# Designing a minibinder for an FMN-binding protein from uncultured Draconibacterium sp.

Target sequence: MMKVYTLTFLFIVLAFTNSRDNDIYSNEQAEKIAKIALKDKSITLQEKLEFTEYFEKSESVSFYVCSRDNAETFYVIISQAPGRYDLFDYLIAVNSNLEVEQVRVLKYRSEHGGEIASKKWLEQFVGYSSGELKYKKDISAISGATISANSITNDVQLVLNILRSNLEVK

Starting binder sequence: MSLLEEREEEFLEAAARAVRDPEFRAILRAPGDYAEQVFLYFYTSSGFEPLVDRYLDAYLDSDDDAELDAYIRSALREA

Computed backbone of the complex, before any changes:
Amino acid sequence: MMKVYTLTFLFIVLAFTNSRDNDIYSNEQAEKIAKIALKDKSITLQEKLEFTEYFEKSESVSFYVCSRDNAETFYVIISQAPGRYDLFDYLIAVNSNLEVEQVRVLKYRSEHGGEIASKKWLEQFVGYSSGELKYKKDISAISGATISANSITNDVQLVLNILRSNLEVK
Amino acid sequence: MSLLEEREEEFLEAAARAVRDPEFRAILRAPGDYAEQVFLYFYTSSGFEPLVDRYLDAYLDSDDDAELDAYIRSALREA
């Protein structure tokens, strides 16, 4: 199996290109971004989850354990998904039952399709936990942003599955 | 109290620079929620970090997002 050689090669590459990264934001940035995007001053980042399994996702994604109100644990996922011309960055707040609480677009790099940042449209993901979501069937259409809307609909499913699988829910 | 009241000129100058950026203009085309998206834009873009850090607590403590959104729209028209 090539897993050992793949990990060794990855460590060597990271050692030589350490300016980078798979991470979109540092841990300090991620905590402040979560406070801003969720408008919750009480949020603290407790831990970045380092999953040892390979992702089926080529774009960057990071998983965090956070607390709020000094007691309640929840998860934050910061992920990139493809838009029409560029990647966009977005955040998912996931409760301890592994249900989506909020979705927020963090950075959108194009003049077109930014309508997916609408909180009202993003509310459709609230309560999602698992199973299939299809754009224009389960998630209503949004004018001017079809590619990005389909992309985030697919990416939410993917990253929730990654989180669930790695938390070892059996 | 307005989030921008004490540092209005700094935000307007940052906004004037930002309106030429396609990334920021996408925010202006999205419906609602400008305050959050403006803060995220400035926080995720190089050269704005001290400005965002200065006003972050005031933003997080604000209860009136609609007033802040209206103020930002007005400021952007003048930029």

All structures here are computed rather than measured, so read every effect on binding as a prediction.

## Candidate 1

The edit is Ile27→Val, in the binder's second helix, where isoleucine makes no lasting target contact. True or false: the binder is no longer predicted to bind as well as the starting design.

Result: False; predicted binding improves, and Val27 is carried forward. The binder shifts, bringing Val27 against the target's Tyr108 and its own Ala30 against the target's Ser118. The shorter side chain may let the helix settle more comfortably.

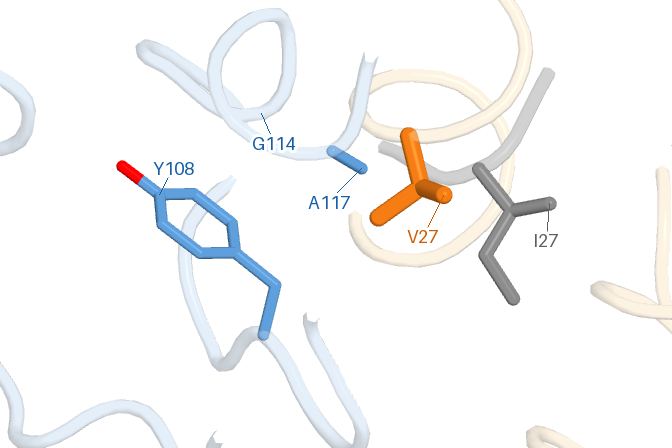
Ile27→Val near the target's Tyr108, Gly114 and Ala117, with the old side chain gray, the new one orange and target residues blue. Here and below, any dashes link polar atoms that lie close in one sampled model; the description keeps to bonds found in a majority of the models.

## Candidate 2

Ala30→Gly removes a methyl group that touches the target's Ser118. Is predicted binding diminished?

Result: Yes, diminished. Gly30 has no steady partner, and the binder's Pro22 and Ala26 lose the target's Glu111. In this design, the methyl may help seat the second helix.

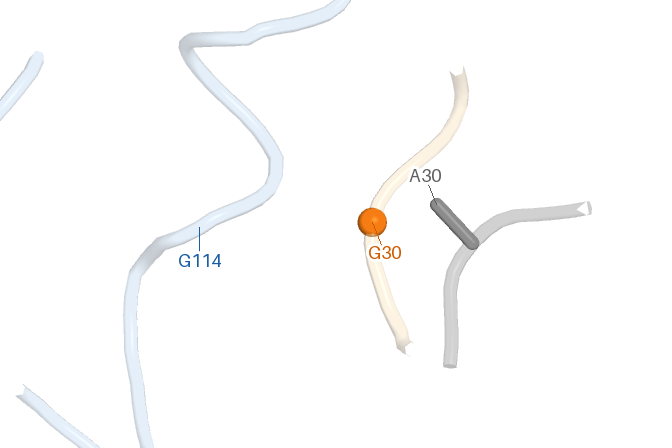
Ala30→Gly near the target's Gly114, with the old binder overlaid on the new pose.

## Candidate 3

Glu23→Gly removes a second-helix side chain lying against the target's Arg109 and Ser110. Is it harmful or helpful?

Result: Neither, the prediction suggests, and Glu23 stays. Glycine only grazes that target loop, while the binder's Ala26 and Val27 gain contacts nearby. The glutamate seems dispensable.

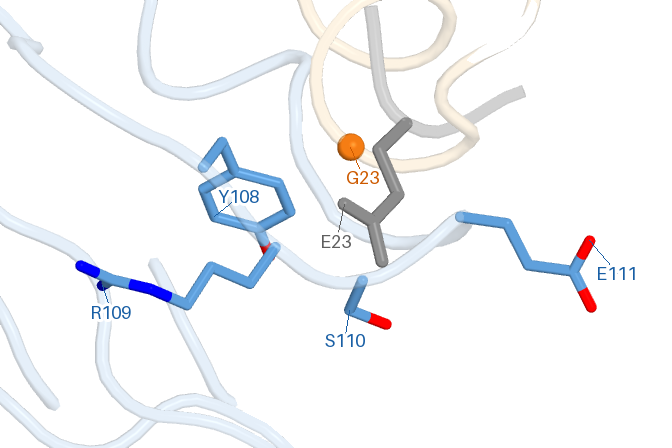
Glu23→Gly beside target residues Tyr108 to Glu111.

## Candidate 4

Glu23→Trp, Glu49→Tyr and Leu56→Lys come together. Glu23 touches the target's Arg109 and Ser110. In the binder's fourth helix, Glu49 has no steady partner and Leu56 meets the target's Lys32 and Ile36. What happens to complex formation?

Result: It is predicted to be strongly disfavored. Trp23 lies along target residues Lys107 to Arg109, Tyr49 stays unengaged, and Lys56 hardly reaches Ile36. Swapping a hydrophobic contact for a positive charge near Lys32 could be costly, though no edit is isolated.

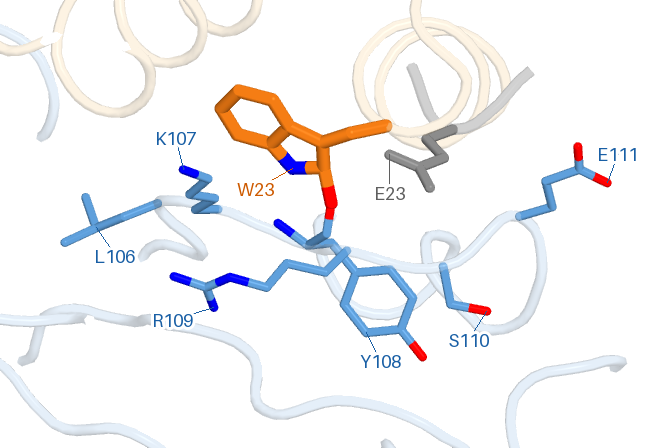
Glu23→Trp beside target residues Leu106 to Glu111.

## Candidate 5

The edits are Pro31→Gly, Tyr43→Glu and Ser62→Ala. The binder's loop residue Pro31 has no steady contact. Tyr43, in its third helix, covers the target's Gln29, Lys32, Ile33 and Ile36, and Ser62, in a later loop, makes a backbone hydrogen bond to the target's Lys39. True or false: predicted binding falls below that of the best design so far.

Result: False; it is far better, and all three edits are carried forward. Glu43 keeps Lys32, Ile33 and Ile36, and the binder's Phe39 joins it against Ile36. Gly31 remains unengaged, and Ala62 only brushes Lys39. An acid may suit this lysine-rich helix, but no salt bridge from Glu43 appears, and the credit cannot be assigned to one edit.

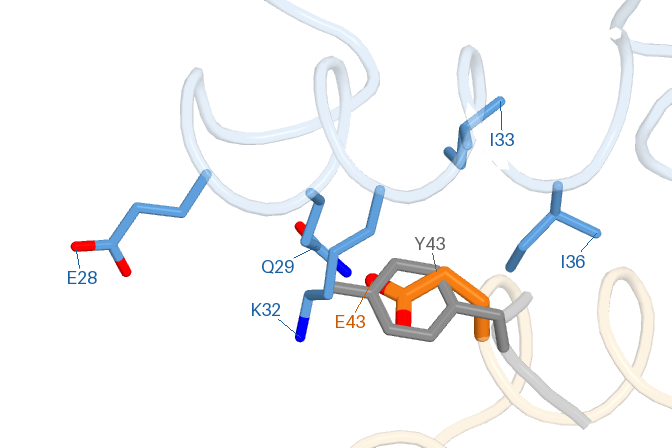
Tyr43→Glu among the target's Glu28, Gln29, Lys32, Ile33 and Ile36.

## Candidate 6

This candidate combines Ala30→Gly, Ser45→Thr and Ala70→Arg. Ala30 now touches the target's Glu115 and Ala117, loop residue Ser45 hydrogen-bonds to the target's Lys107, and Ala70, in the fifth helix, has no steady contact. Is predicted binding diminished?

Result: No, it is about the same, and the edits are not kept. Thr45 preserves the hydrogen bond, and Arg70 finds no partner. Gly30 makes little contact, but new hydrogen bonds from the binder's Ala26 and Arg29 to the target backbone may compensate. Glycine's cost here seems to depend on context.

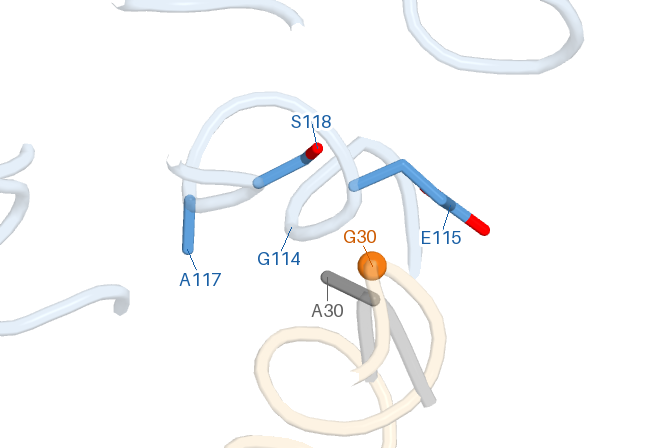
Ala30→Gly near the target's Gly114, Glu115, Ala117 and Ser118.

## Candidate 7

The edits are Ala26→Tyr, Glu43→Asn and Thr44→Gln. On the target, Ala26 touches Glu111, Glu43 touches Lys32, Ile33 and Ile36, and Thr44 touches Tyr25 and Lys107. Is the combination harmful or helpful?

Result: Very harmful, by prediction. Tyr26 spreads across target residues Tyr108 to Glu111, while Asn43 and Gln44 hydrogen-bond to the target's Gln29 and Tyr25, respectively. However, position 43 loses both isoleucines, and Ser45 loses its bond to Lys107. The new contacts apparently cannot replace the old.

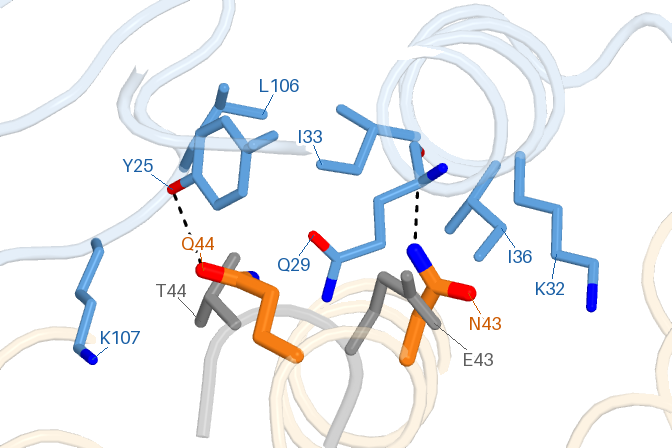
Glu43→Asn and Thr44→Gln near the target's Tyr25, Gln29, Lys32, Ile36 and Lys107.

## Candidate 8

Glu23→Ser, Phe39→Gln and Glu43→Asp come together. Glu23 lies against the target's Arg109 and Ser110. Phe39 and Glu43 share the target's Ile36, with Glu43 also reaching Lys32 and Ile33. How does complex formation respond?

Result: It is predicted to be strongly disfavored. Ser23 hydrogen-bonds to the target loop's backbone, Gln39 still meets Ile36, and Asp43 keeps only Ile36. Aspartate retains the charge, so lost reach may matter, as may placing polar glutamine against isoleucine.

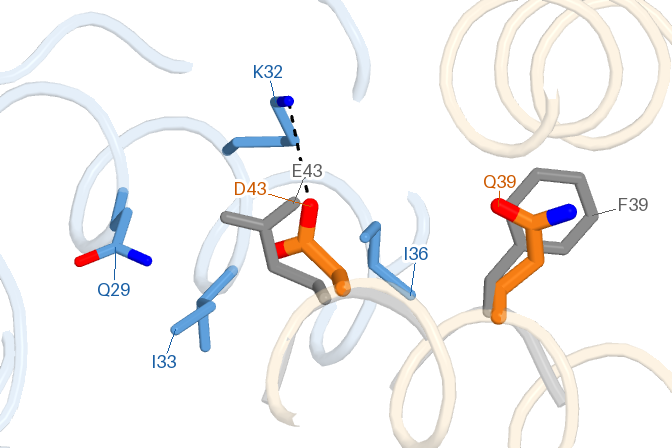
Glu43→Asp and Phe39→Gln near the target's Gln29, Lys32, Ile33 and Ile36.

## Candidate 9

Phe39→Ile replaces a third-helix aromatic ring resting against the target's Ile36. True or false: the binder is expected to bind less well than the best design so far.

Result: True, predicted binding is weaker. Ile39 still touches Ile36, so the contacts do not explain the drop. Phenylalanine's shape may simply fit better.

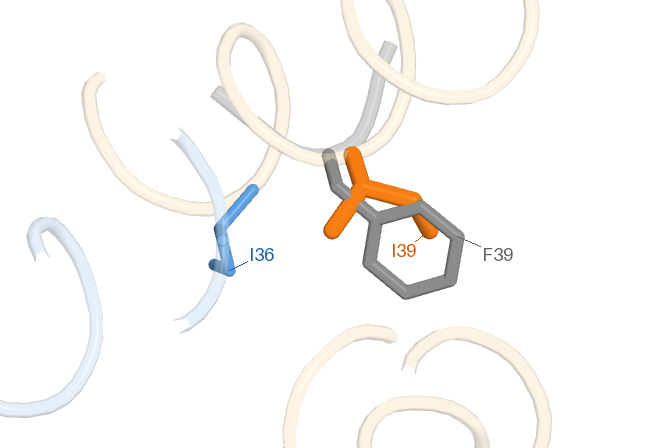
Phe39→Ile beside the target's Ile36.

## Candidate 10

The edits are Glu23→Asp, Ala30→Ser and Ser45→Arg. On the target, Glu23 touches Arg109 and Ser110, Ala30 touches Glu115 and Ala117, and Ser45 hydrogen-bonds to Lys107. Is predicted binding diminished?

Result: No, it is essentially undiminished, and the best design so far stands. Asp23 adds hydrogen bonds to the backbone of the target's Ser110 and Glu111, and Ser30 also reaches Ser118. Arg45 brings a like charge close to Lys107, so gains and losses may cancel.

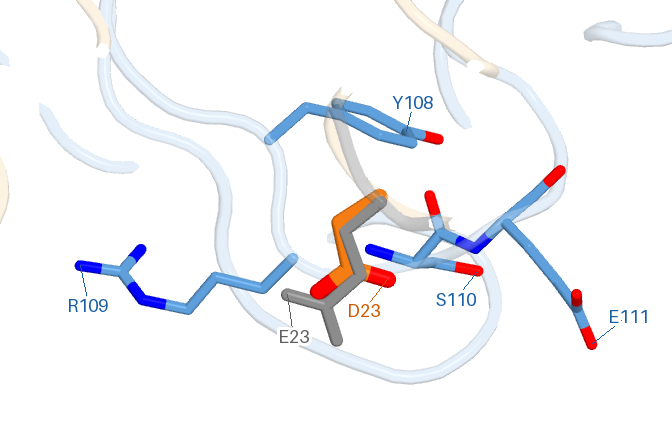
Glu23→Asp beside target residues Tyr108 to Glu111.

## Candidate 11

This candidate combines Ala30→Ile, Asp53→Glu and Asp57→Trp. Ala30 touches the target's Glu115 and Ala117. In the fourth helix, Asp53 forms a salt bridge with the target's Lys32, and Asp57 grazes the target's Lys41. Is the set harmful or helpful?

Result: Very harmful, according to the prediction. Ile30 loses its contacts, Glu53 keeps the bridge but nears the target's negatively charged Glu28, and Trp57 leans on Lys41. Too much bulk at position 30 and charge repulsion are both plausible causes.

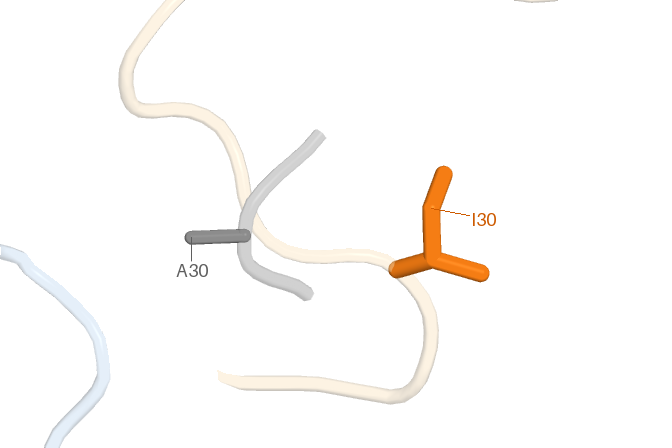
Ala30→Ile, with the old binder overlaid on the new pose and no target residue close enough to draw.

## Candidate 12

Thr44→Trp enlarges a third-helix residue that touches the target's Tyr25 and Lys107. What does it do to complex formation?

Result: Complex formation is predicted to be strongly disfavored. Trp44 adds a contact with the target's Leu106, but the binder's Glu43 loses Ile36 and its Ser45 loses the bond to Lys107. The large ring probably pushes its neighbors out of place.

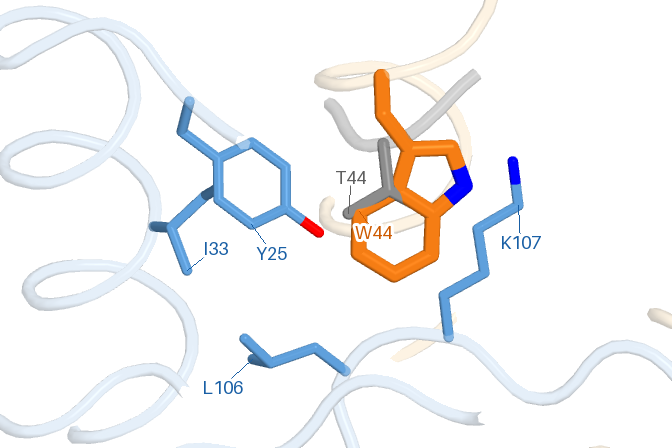
Thr44→Trp among the target's Tyr25, Ile33, Leu106 and Lys107.

## Candidate 13

Ala62→Ser restores the starting residue where alanine just brushes the target's Lys39. True or false: predicted binding no longer matches the best design so far.

Result: False; it is about as good, and Ala62 stays. The backbone hydrogen bond to Lys39 returns, while the binder's Tyr59 loses its bond to the target's Ile36 backbone. Candidate 5's gain therefore probably comes from Gly31, Glu43 or both.

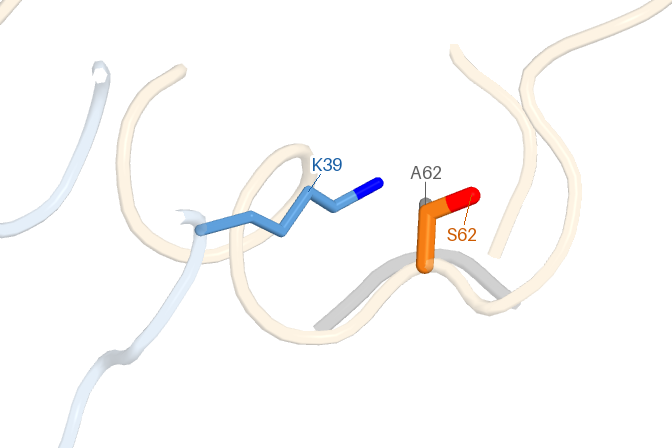
Ala62→Ser beside the target's Lys39.

## Candidate 14

The edits are Asp33→Glu, Leu40→Lys and Leu56→Arg. Loop residue Asp33 forms a salt bridge with the target's Lys119. Leu40, in the third helix, nestles against the target's Ile36, Ala37 and Leu106, and Leu56 meets its Lys32 and Ile36. Is predicted binding diminished?

Result: Yes, greatly. The binder cannot be placed with confidence, so its new contacts are unknown. Putting two positive charges at a hydrophobic patch flanked by lysines is a likely cause, though the edits are not separated.

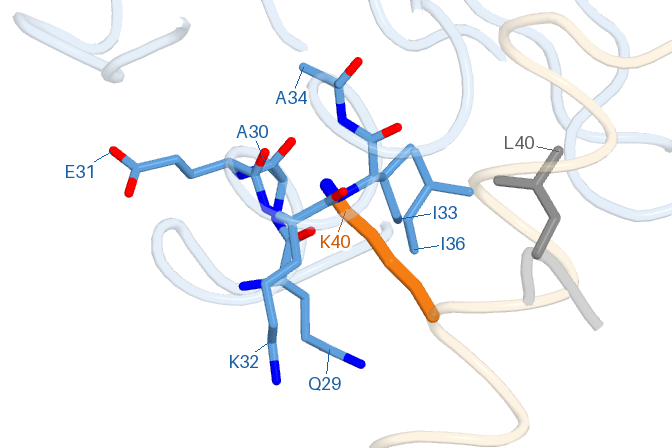
Leu40→Lys near target residues Gln29 to Ala34 and Ile36, with the variant overlaid on the earlier design's pose.

## Candidate 15

Glu23→Gln, Phe39→Trp and Leu56→Tyr come together. Glu23 touches the target's Arg109 and Ser110, Phe39 and Leu56 both meet its Ile36, and Leu56 also meets its Lys32. Are these edits harmful or helpful?

Result: Very harmful, the modeling suggests. Gln23 hydrogen-bonds to Arg109's backbone and Tyr56 keeps leucine's partners, but Trp39 scarcely contacts Ile36. The larger rings may fit poorly around that isoleucine.

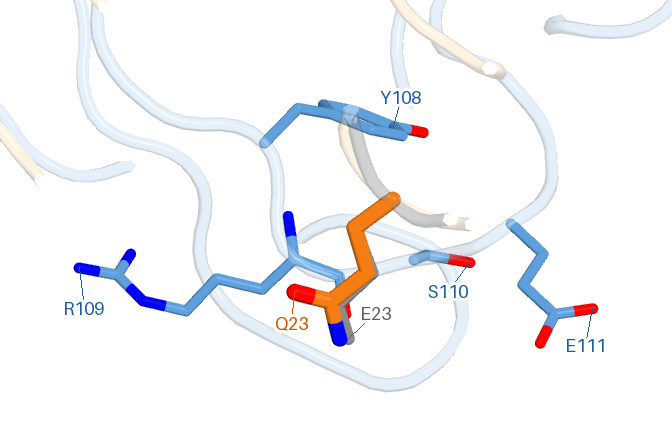
Glu23→Gln beside target residues Tyr108 to Glu111.

## Candidate 16

Ala26→Gly removes a second-helix methyl group that touches the target's Glu111. What is the effect on complex formation?

Result: It is predicted to be largely unaffected, and Ala26 stays. Gly26 only skims the target's Gly114 and Glu115, so the lost contact probably contributes little.

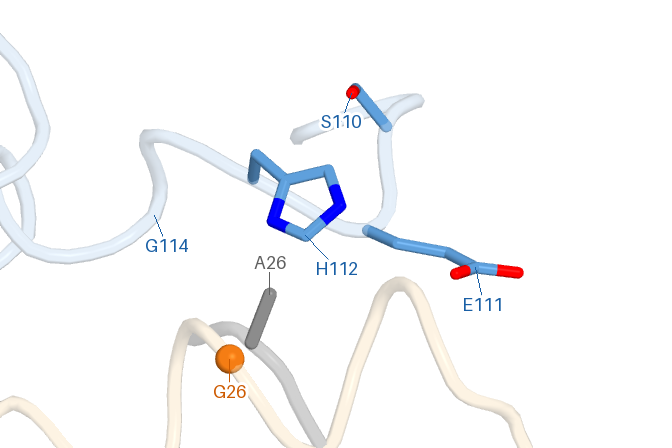
Ala26→Gly near the target's Ser110, Glu111, His112 and Gly114.

## Candidate 17

Glu36→Phe replaces a third-helix acid that forms a salt bridge with the target's Lys119. True or false: the binder is expected to bind less well than the best design so far.

Result: True, predicted binding drops. Phe36 contacts the target's Ile36, Ala37 and Arg104, but the binder's Phe39 loses Ile36, and its Asp33 switches from Lys119 to Arg104. The added packing apparently does not repay the loss of both bridges to Lys119.

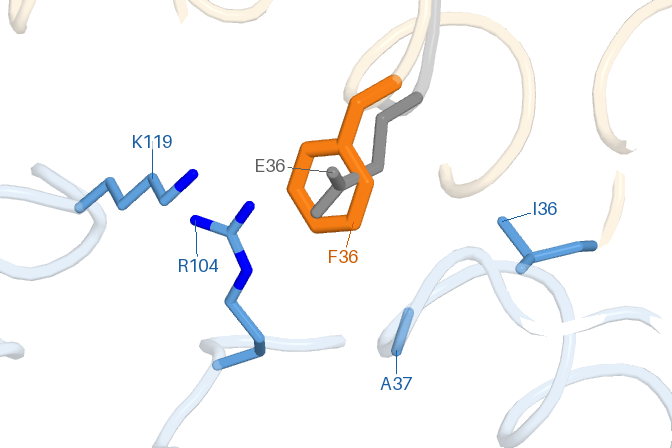
Glu36→Phe among the target's Ile36, Ala37, Arg104 and Lys119.

## Candidate 18

Asp65→Leu replaces a loop acid that forms a salt bridge with the target's Lys39. Is predicted binding diminished?

Result: No, it is about the same, and Asp65 stays. Leu65 makes only glancing contact with Lys39. The bridge may be worth little because water competes for exposed charges.

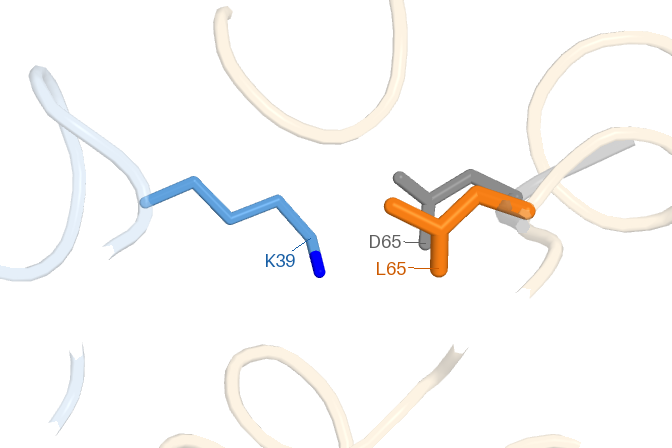
Asp65→Leu beside the target's Lys39.

## What this target wants from a binder

The best design overall is Candidate 5, carrying Ile27→Val, Pro31→Gly, Tyr43→Glu and Ser62→Ala. It is predicted to bind far better than the start, with a confidently modeled interface.

Final binder sequence: MSLLEEREEEFLEAAARAVRDPEFRAVLRAGGDYAEQVFLYFETSSGFEPLVDRYLDAYLDADDDAELDAYIRSALREA

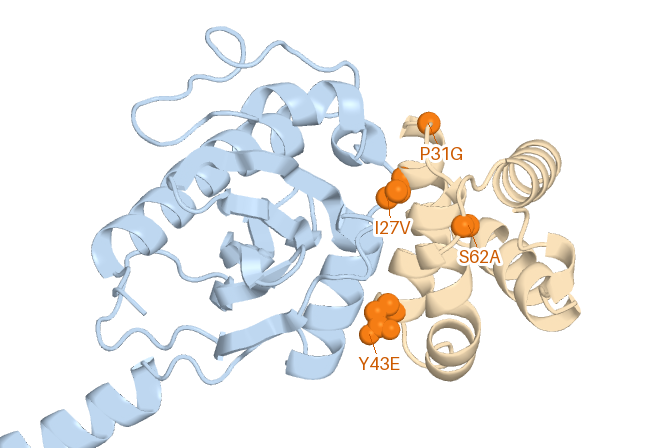
The final complex, with the target pale blue, the binder pale orange and side chains that differ from the start as orange spheres.

The predictions favor well-fitted hydrophobic side chains around the target's Ile36: the binder's Phe39, Leu40 and Leu56, with Tyr59 alongside. Acids meet the surrounding target lysines, with Glu43 and Asp53 at Lys32, and Asp33 and Glu36 at Lys119. The support for Leu40, Glu43, Leu56, Asp33 and Asp53 comes from contacts and combined edits.

Compact residues are favored elsewhere on the binder: Val27 against the target's Tyr108, Thr44 against its Tyr25 and Lys107, and alanine or serine at position 30. Binder positions 23, 62 and 65 appear forgiving, and position 26 tolerates glycine.

The predictions argue against tryptophan at binder position 44, isoleucine at 39 and phenylalanine at 36. More tentatively, they advise avoiding positive charges at 40 and 56, bulk at 30, and shorter side chains at 43.